The starting design is a 63-residue minibinder that lays two helices against its target, the large ribosomal subunit protein uL22 from Planctomycetota.

Target sequence: MKINTKRFNQAAKAAGLGSQELGAVLPKPDGAGQKHDVLAERKVRNWMEGRFHPKPKAVEIAAMAQALGVTVPSIVRFTSMHRFARSSDRKSGLMVELIRGKSVDDARHLLAFSPRRAAKMVNKVLGAAIADAEAAQADTRRLYVSEATADAGVIIKRFQPKDRGRAHPIQKKTSHITVSVEERA

Starting binder: SRRELLRRWRLVRRAFPSLLQRLRRRGRNSKGRRRIRRLLRDLRRMFRSYKRRFARKLREAAQ

The predicted pose of the binder on its target:
């Protein structure tokens, strides 16, 4: 899961908590000193600014959500990616365009109605994102597809053997399918 | 069930024409007109396929 920067900052503003206060609620190792507190505040500041270095851990997000008085699903998005899909970005692109902005229920129905490979690939990616959201106890009725993209992947170079010992290069297009779900406001 | 089929059909009838219109607008203002024309052709083919499959399922449910 990834912090939804807009929702996180909205919750922080509503609670009147800044990076210092939220940094203080992050888990501390036994014997951690003042250096840990400075690093914790810096991490939260980065996350508030949309920089995820270091990547937020689930326990850190849960601690911040508790301090903010909100649920974890309300301040995160659940993203799944399938890299090197054996489909062009054009074929997968139509499927992701179809589901973008739809409720997860509507998106699943639109994809499941088609037996096409591109629809099956997108449905797997969507299903993984929904499963992550359900594991974090998101309200499935409020989940919608907030991001859906199919980007051109690397071209995989292959050689097809030919008679008389000469190989011909072939190129196989791949795509990266990304789907994110989040709770509606 | 017949109710579920009709609900899914209403979803399809709304979603496909909406996407068609968005792609047509992009094609008017884009250097990628050839790519957009190909996308529109593919999308129309998909929509016809969904219509045929839904019509068949609806007839089967009426028997």
């Amino acid at each position: 899961m990834k912090i939804n920067t807009k929702r996180f900052n909205q919750a922080a503003k509503a609670a009147g908590l800044g990076s210092q206060e939220l940094g203080a609620v992050l888990p501390k190792p036994d014997g951690a000193g003042q250096k840990h507190d400075v690093l914790a505040e810096r991490k939260v500041r980065n996350w508030m600014e949309g920089r995820f270095h270091p990547k937020p851990k689930a326990v850190e997000i849960a601690a911040m959500a508790q301090a903010l008085g909100v649920t974890v699903p309300s301040i995160v998005r659940f993203t799944s990616m399938h890299r090197f899909a054996r489909s062009s970005d054009r074929k997968s692109g139509l499927m992701v365009e179809l589901i973008r902005g739809k409720s997860v229920d509507d998106a699943r129905h639109l994809l499941a109605f088609s037996p096409r490979r591109a629809a099956k690939m997108v449905n797997k990616v969507l299903g993984a994102a929904i499963a992550d959201a359900e594991a974090a106890q998101a309200d499935t009725r409020r989940l919608y597809v907030s991001e859906a993209t199919a980007d051109a992947g690397v071209i995989i170079k292959r050689f097809q053997p030919k008679d008389r010992g000469r190989a011909h290069p072939i190129q196989k297009k791949t795509s990266h399918i990304t789907v994110s779900v989040e709770e509606r406001a | 069930s017949r109710r579920e089929l009709l609900r899914r059909w209403r979803l399809v009838r709304r979603a496909f024409p909406s996407l068609l219109q968005r792609l047509r607008r992009r094609g008017r203002n884009s250097k990628g007109r050839r790519r957009i024309r190909r996308l529109l052709r593919d999308l129309r083919r998909m929509f016809r396929s969904y219509k045929r499959r839904f019509a068949r399922k609806l007839r089967e449910a009426a028997q």

All structures and binding effects here are computed predictions, not measurements.

On the binder's first helix, Leu11, Ala15, Phe16 and Leu19 cover a nonpolar patch around target Leu98 and Leu110, flanked by salt bridges from Arg7 and Arg26. On its second helix, Leu39 and Met46 meet target Leu94, while Tyr50, Arg53 and Lys57 gather around target Phe113. Each variant changes binder residues in the current lead, initially this design.

## Variant 1

Would Leu19→Phe with Arg53→Gln hurt the binder's grip?

Result: Yes, predicted binding is far weaker. Leu19 rests against target Glu97 and Leu98, while Arg53 hydrogen-bonds to the backbone of target Phe113. A ring might crowd the first site and a shorter glutamine might miss the second, but the variant cannot be placed reliably, and neither swap can be singled out.

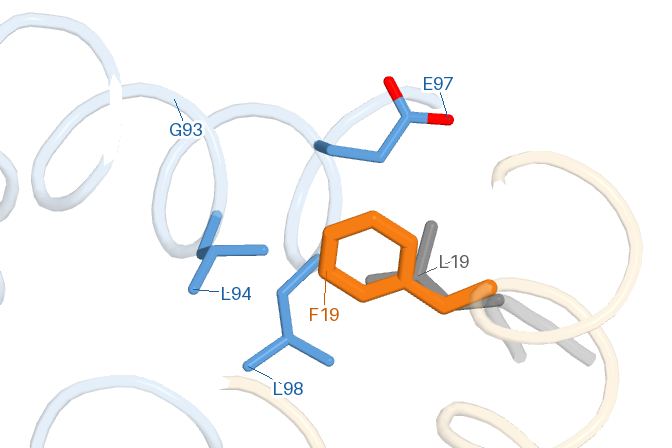
Leu19→Phe near target Glu97 and Leu98, with the old side chain gray, the new one orange and target residues blue. In every panel, a dashed line is a polar contact in that particular model; a bond that most other predictions lack is treated as absent in the text.

## Variant 2

Evaluate Arg8→Trp: better binder, worse binder, or equivalent?

Result: About equivalent in prediction, so the lead stays. Arginine lies against target His109 and Phe113; tryptophan meets Leu110 and Phe113 and hydrogen-bonds to the Leu110 backbone. Binder Tyr50 loses its own bond to that backbone and its Phe113 contact, so gains and losses may cancel.

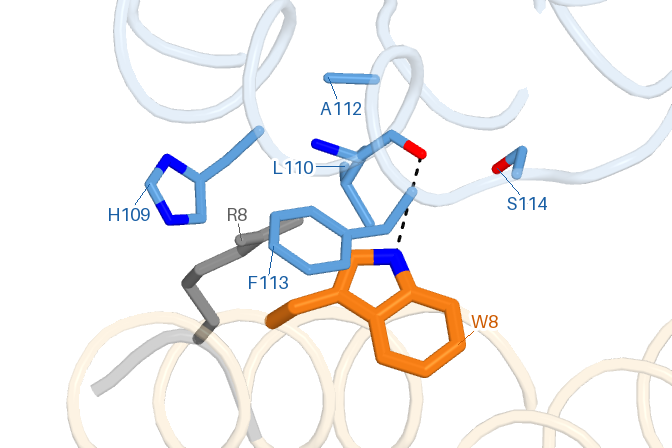
Arg8→Trp near target His109, Leu110 and Phe113.

## Variant 3

Would Ala15→Trp with Phe16→Leu be preferred over the current lead?

Result: No, the lead is predicted to bind far better. Ala15 sits against target Leu110 and Phe16 against target Leu98. The variant has no dependable bound arrangement. Tryptophan may be too large for alanine's space, though its effect is not separated from the loss of the neighboring ring.

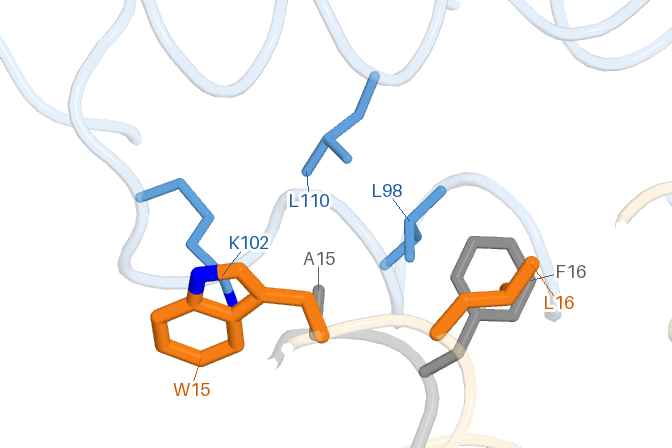
Ala15→Trp and Phe16→Leu near target Leu98, Lys102 and Leu110.

## Variant 4

In brief, what is the expected effect of Val12→Ile with Ser18→Glu?

Result: Expected to enhance binding, and both swaps enter the current lead. Valine only grazes target Leu110, whereas isoleucine, one carbon larger, reaches target Phe113. Position 18 makes no lasting target contact either way. The added nonpolar packing is a plausible cause, but neither swap is tested alone.

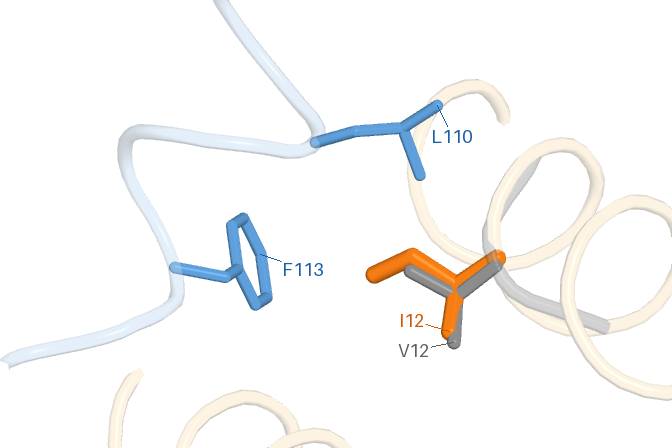
Val12→Ile near target Leu110 and Phe113.

## Variant 5

True or false: relative to the current lead, Leu39→Phe would favor binding.

Result: False; it is predicted to disfavor binding. Both side chains lie against target Arg90 and Leu94. The ring finds no new partner, and the contacts do not explain the decline.

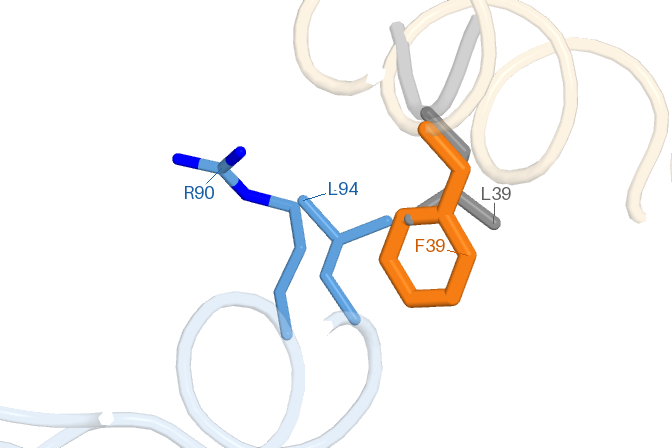
Leu39→Phe near target Arg90 and Leu94.

## Variant 6

Rate Tyr50→Thr: helps, hurts, or neutral?

Result: Hurts predicted binding. Tyrosine touches target Leu110, Phe113 and Ser114 and hydrogen-bonds to the Leu110 backbone. The short, branched threonine keeps only the Phe113 contact, apparently with nothing to offset the losses.

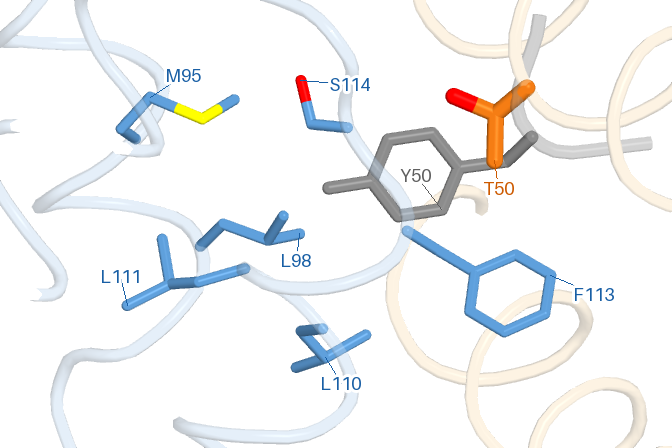
Tyr50→Thr near target Leu110, Phe113 and Ser114.

## Variant 7

Would Arg8→Ile hurt the binder's grip?

Result: No, it is predicted to improve it, and the swap joins the lead. Arginine here contacts only target His109, partly through a hydrogen bond. Isoleucine gives up that bond but nestles against both His109 and Phe113. Since tryptophan brought no gain in an earlier lead, compact nonpolar shape may matter more than bulk.

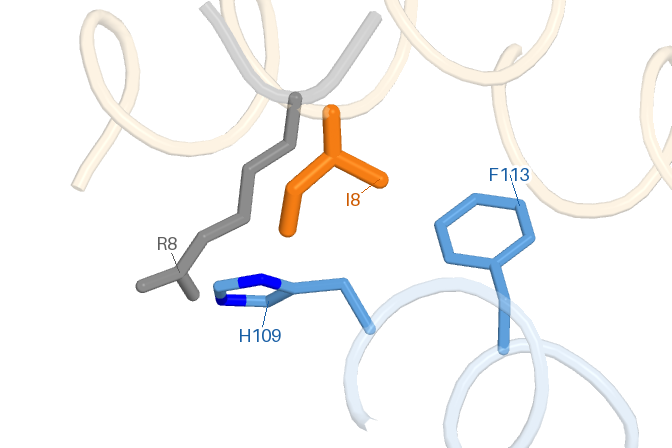
Arg8→Ile near target His109 and Phe113.

## Variant 8

Does Lys57→Arg make a better, worse or equivalent binder?

Result: Roughly equivalent as modelled, so lysine stays. Both long, positive side chains lean on target Phe113 from the second helix, and probably offer it a similar surface.

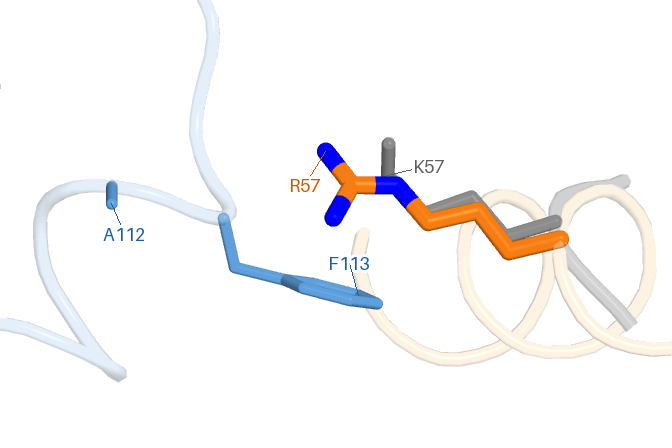
Lys57→Arg near target Ala112 and Phe113.

## Variant 9

Would Phe16→Gln be preferred over the current lead for engaging the target?

Result: No, computed binding is far better for the lead. Phenylalanine covers target Leu98, whereas glutamine finds no stable partner, and binder Ala15 also loses target Leu110. A polar amide seems poorly suited to this greasy patch.

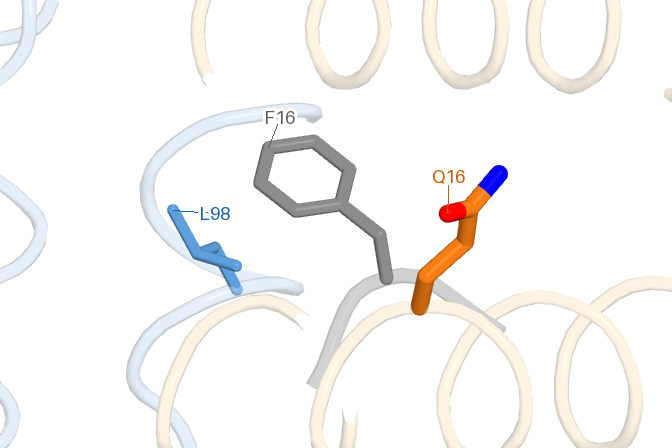
Phe16→Gln near target Leu98.

## Variant 10

What effect should Ile12→Leu with Arg38→Lys have on binding?

Result: Expected to diminish it greatly. Position 12 shifts from target Phe113 to Leu110, while binder Ala15 loses its hold on Leu110. On the second helix, lysine only brushes target Arg90, where arginine rested against it. Either swap could contribute.

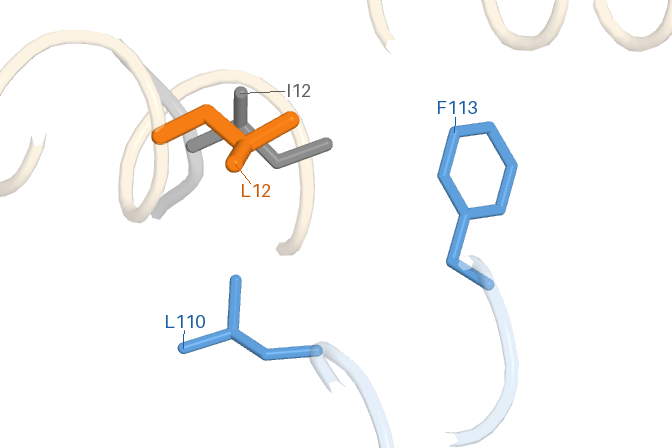
Ile12→Leu near target Leu110 and Phe113.

## Variant 11

True or false: Arg22→Gln would favor binding.

Result: False; predicted binding is essentially unaffected, and arginine stays. Its hydrogen bond from the first helix to the backbone of target Glu97 disappears with glutamine, suggesting that this bond adds little.

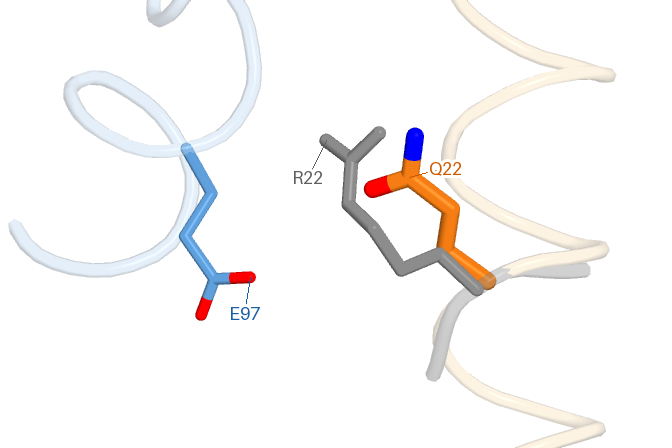
Arg22→Gln near target Glu97.

## Variant 12

Rate Asp42→Ser: helps, hurts, or neutral?

Result: About neutral in prediction, leaving the lead unchanged. Aspartate, on the second helix, forms a salt bridge with target Arg90, while serine merely skims Arg90 and Leu94. The bridge may barely repay the cost of drawing its charges away from water.

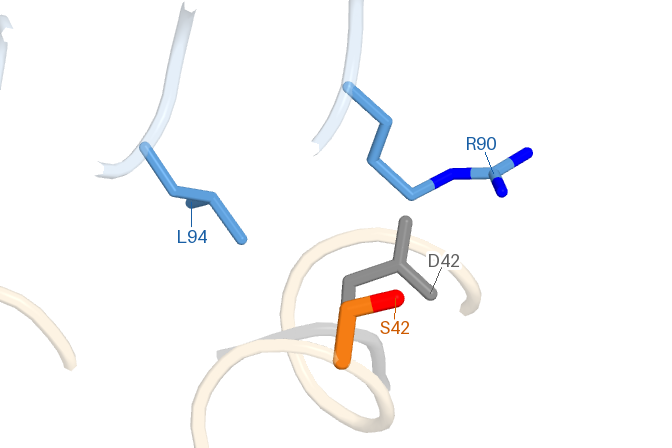
Asp42→Ser near target Arg90 and Leu94.

## Variant 13

Would Ile12→Leu alone hurt the binder's grip?

Result: Yes, modelled binding weakens sharply, even with Arg38 intact. Leucine keeps target Phe113 and adds Leu110, but binder Ala15, Leu19 and Met46 lose target Leu110, Leu98 and Leu94, respectively. Moving the side chain's branch one carbon outward may unsettle packing across the interface.

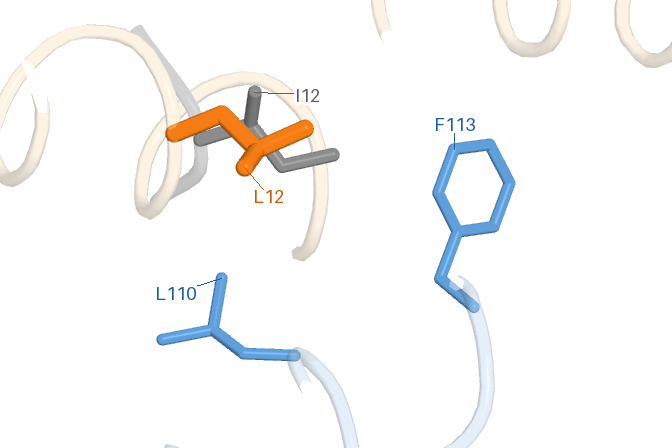
Ile12→Leu beside target Leu110 and Phe113.

## Variant 14

Evaluate Phe16→Leu alone: better binder, worse binder, or equivalent?

Result: Predicted to be a worse binder. Leucine preserves the contact with target Leu98, but probably covers it less well than the broad aromatic ring.

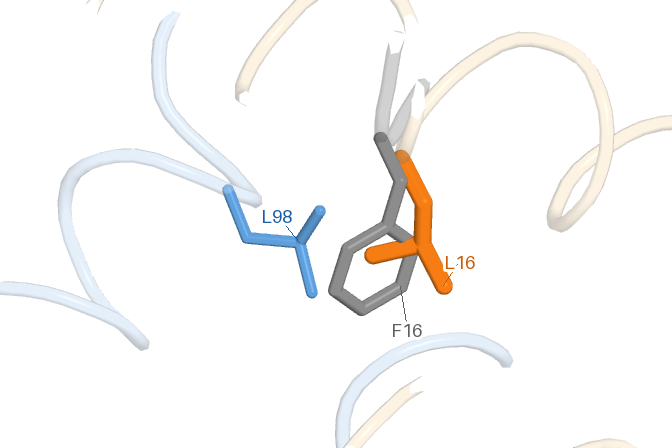
Phe16→Leu near target Leu98.

## Variant 15

Would Leu11→Tyr with Lys57→Trp be preferred over the current lead?

Result: No, the lead is expected to bind far better. Leu11 fits against target Asp106 and Leu110, and Lys57 against target Phe113. No trustworthy complex emerges for the variant, so crowding by either new ring is only a guess.

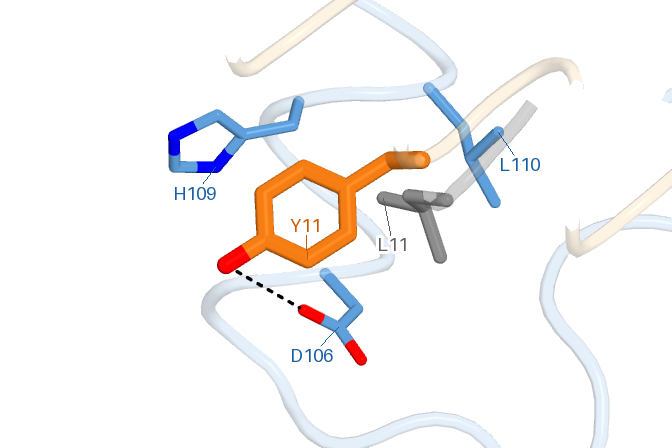
Leu11→Tyr near target Asp106, His109 and Leu110.

## Variant 16

Briefly, how should Phe16→Met affect binding?

Result: Expected to diminish it greatly. Methionine still reaches target Leu98, while binder Met46 trades target Leu94 for Arg116. The contacts hardly explain so large a drop, but together with glutamine and leucine, the result suggests that this site favors a rigid, flat ring.

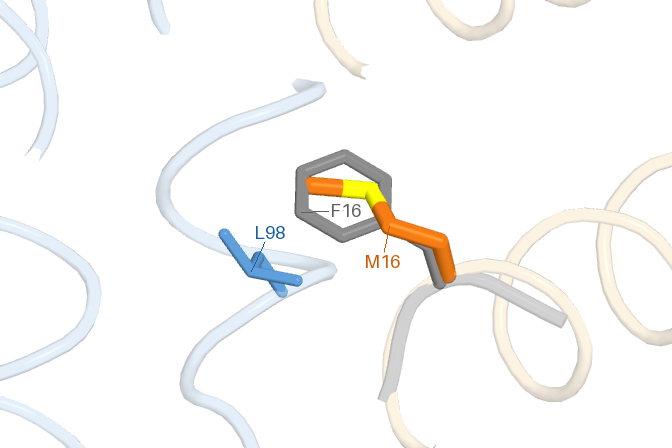
Phe16→Met near target Leu98.

## Variant 17

True or false: relative to the current lead, Tyr50→Ser would favor binding.

Result: True, predicted binding improves, and this becomes the lead. Serine gives up tyrosine's packing and its bond to target Leu110, and hydrogen-bonds to the target Phe113 backbone instead. Binder Arg53 moves its backbone bond from target Phe113 to Ala112, and binder Met46 gains target Pro115. Serine may permit a close fit that threonine's extra methyl group obstructs, although threonine was tried before Arg8→Ile.

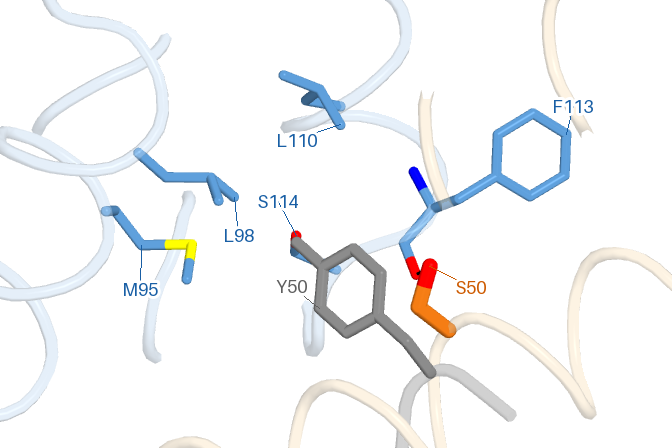
Tyr50→Ser near target Leu110, Phe113 and Ser114.

## What the target wants

The best design carries Arg8→Ile, Val12→Ile, Ser18→Glu and Tyr50→Ser. It is predicted to bind far better than the start, with a confidently modelled interface.

Final binder: SRRELLRIWRLIRRAFPELLQRLRRRGRNSKGRRRIRRLLRDLRRMFRSSKRRFARKLREAAQ

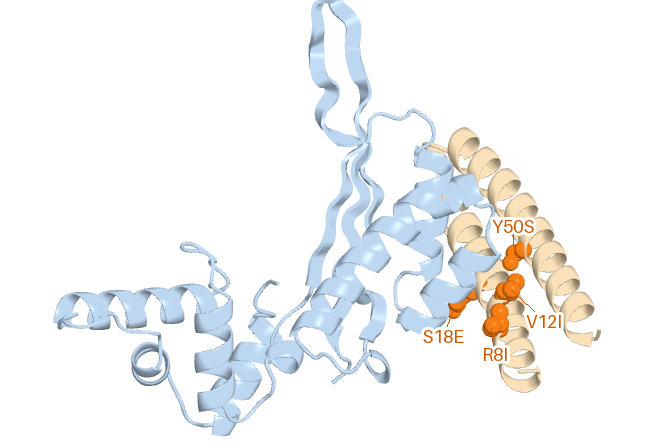
The final complex, with the target pale blue, the binder pale orange and side chains that differ from the start as orange spheres.

The predictions favor a closely fitted nonpolar face on the binder's first helix: isoleucines at 8 and 12 against target Phe113, Leu11 and a small Ala15 against target Leu110, and Phe16 and Leu19 against target Leu98. On the second helix, they favor Leu39 beside target Leu94 and a small hydrogen-bonding serine at 50. Binder Met46 and Arg53 also line the interface, though neither is varied alone. The polar contacts at binder positions 22 and 42 appear individually dispensable, and 57 accepts lysine or arginine.

The predictions argue against leucine at 12, glutamine, leucine or methionine at 16, phenylalanine at 39 and threonine at 50. Large aromatics at 11, 15 and 19 also look risky, although that evidence comes only from paired swaps.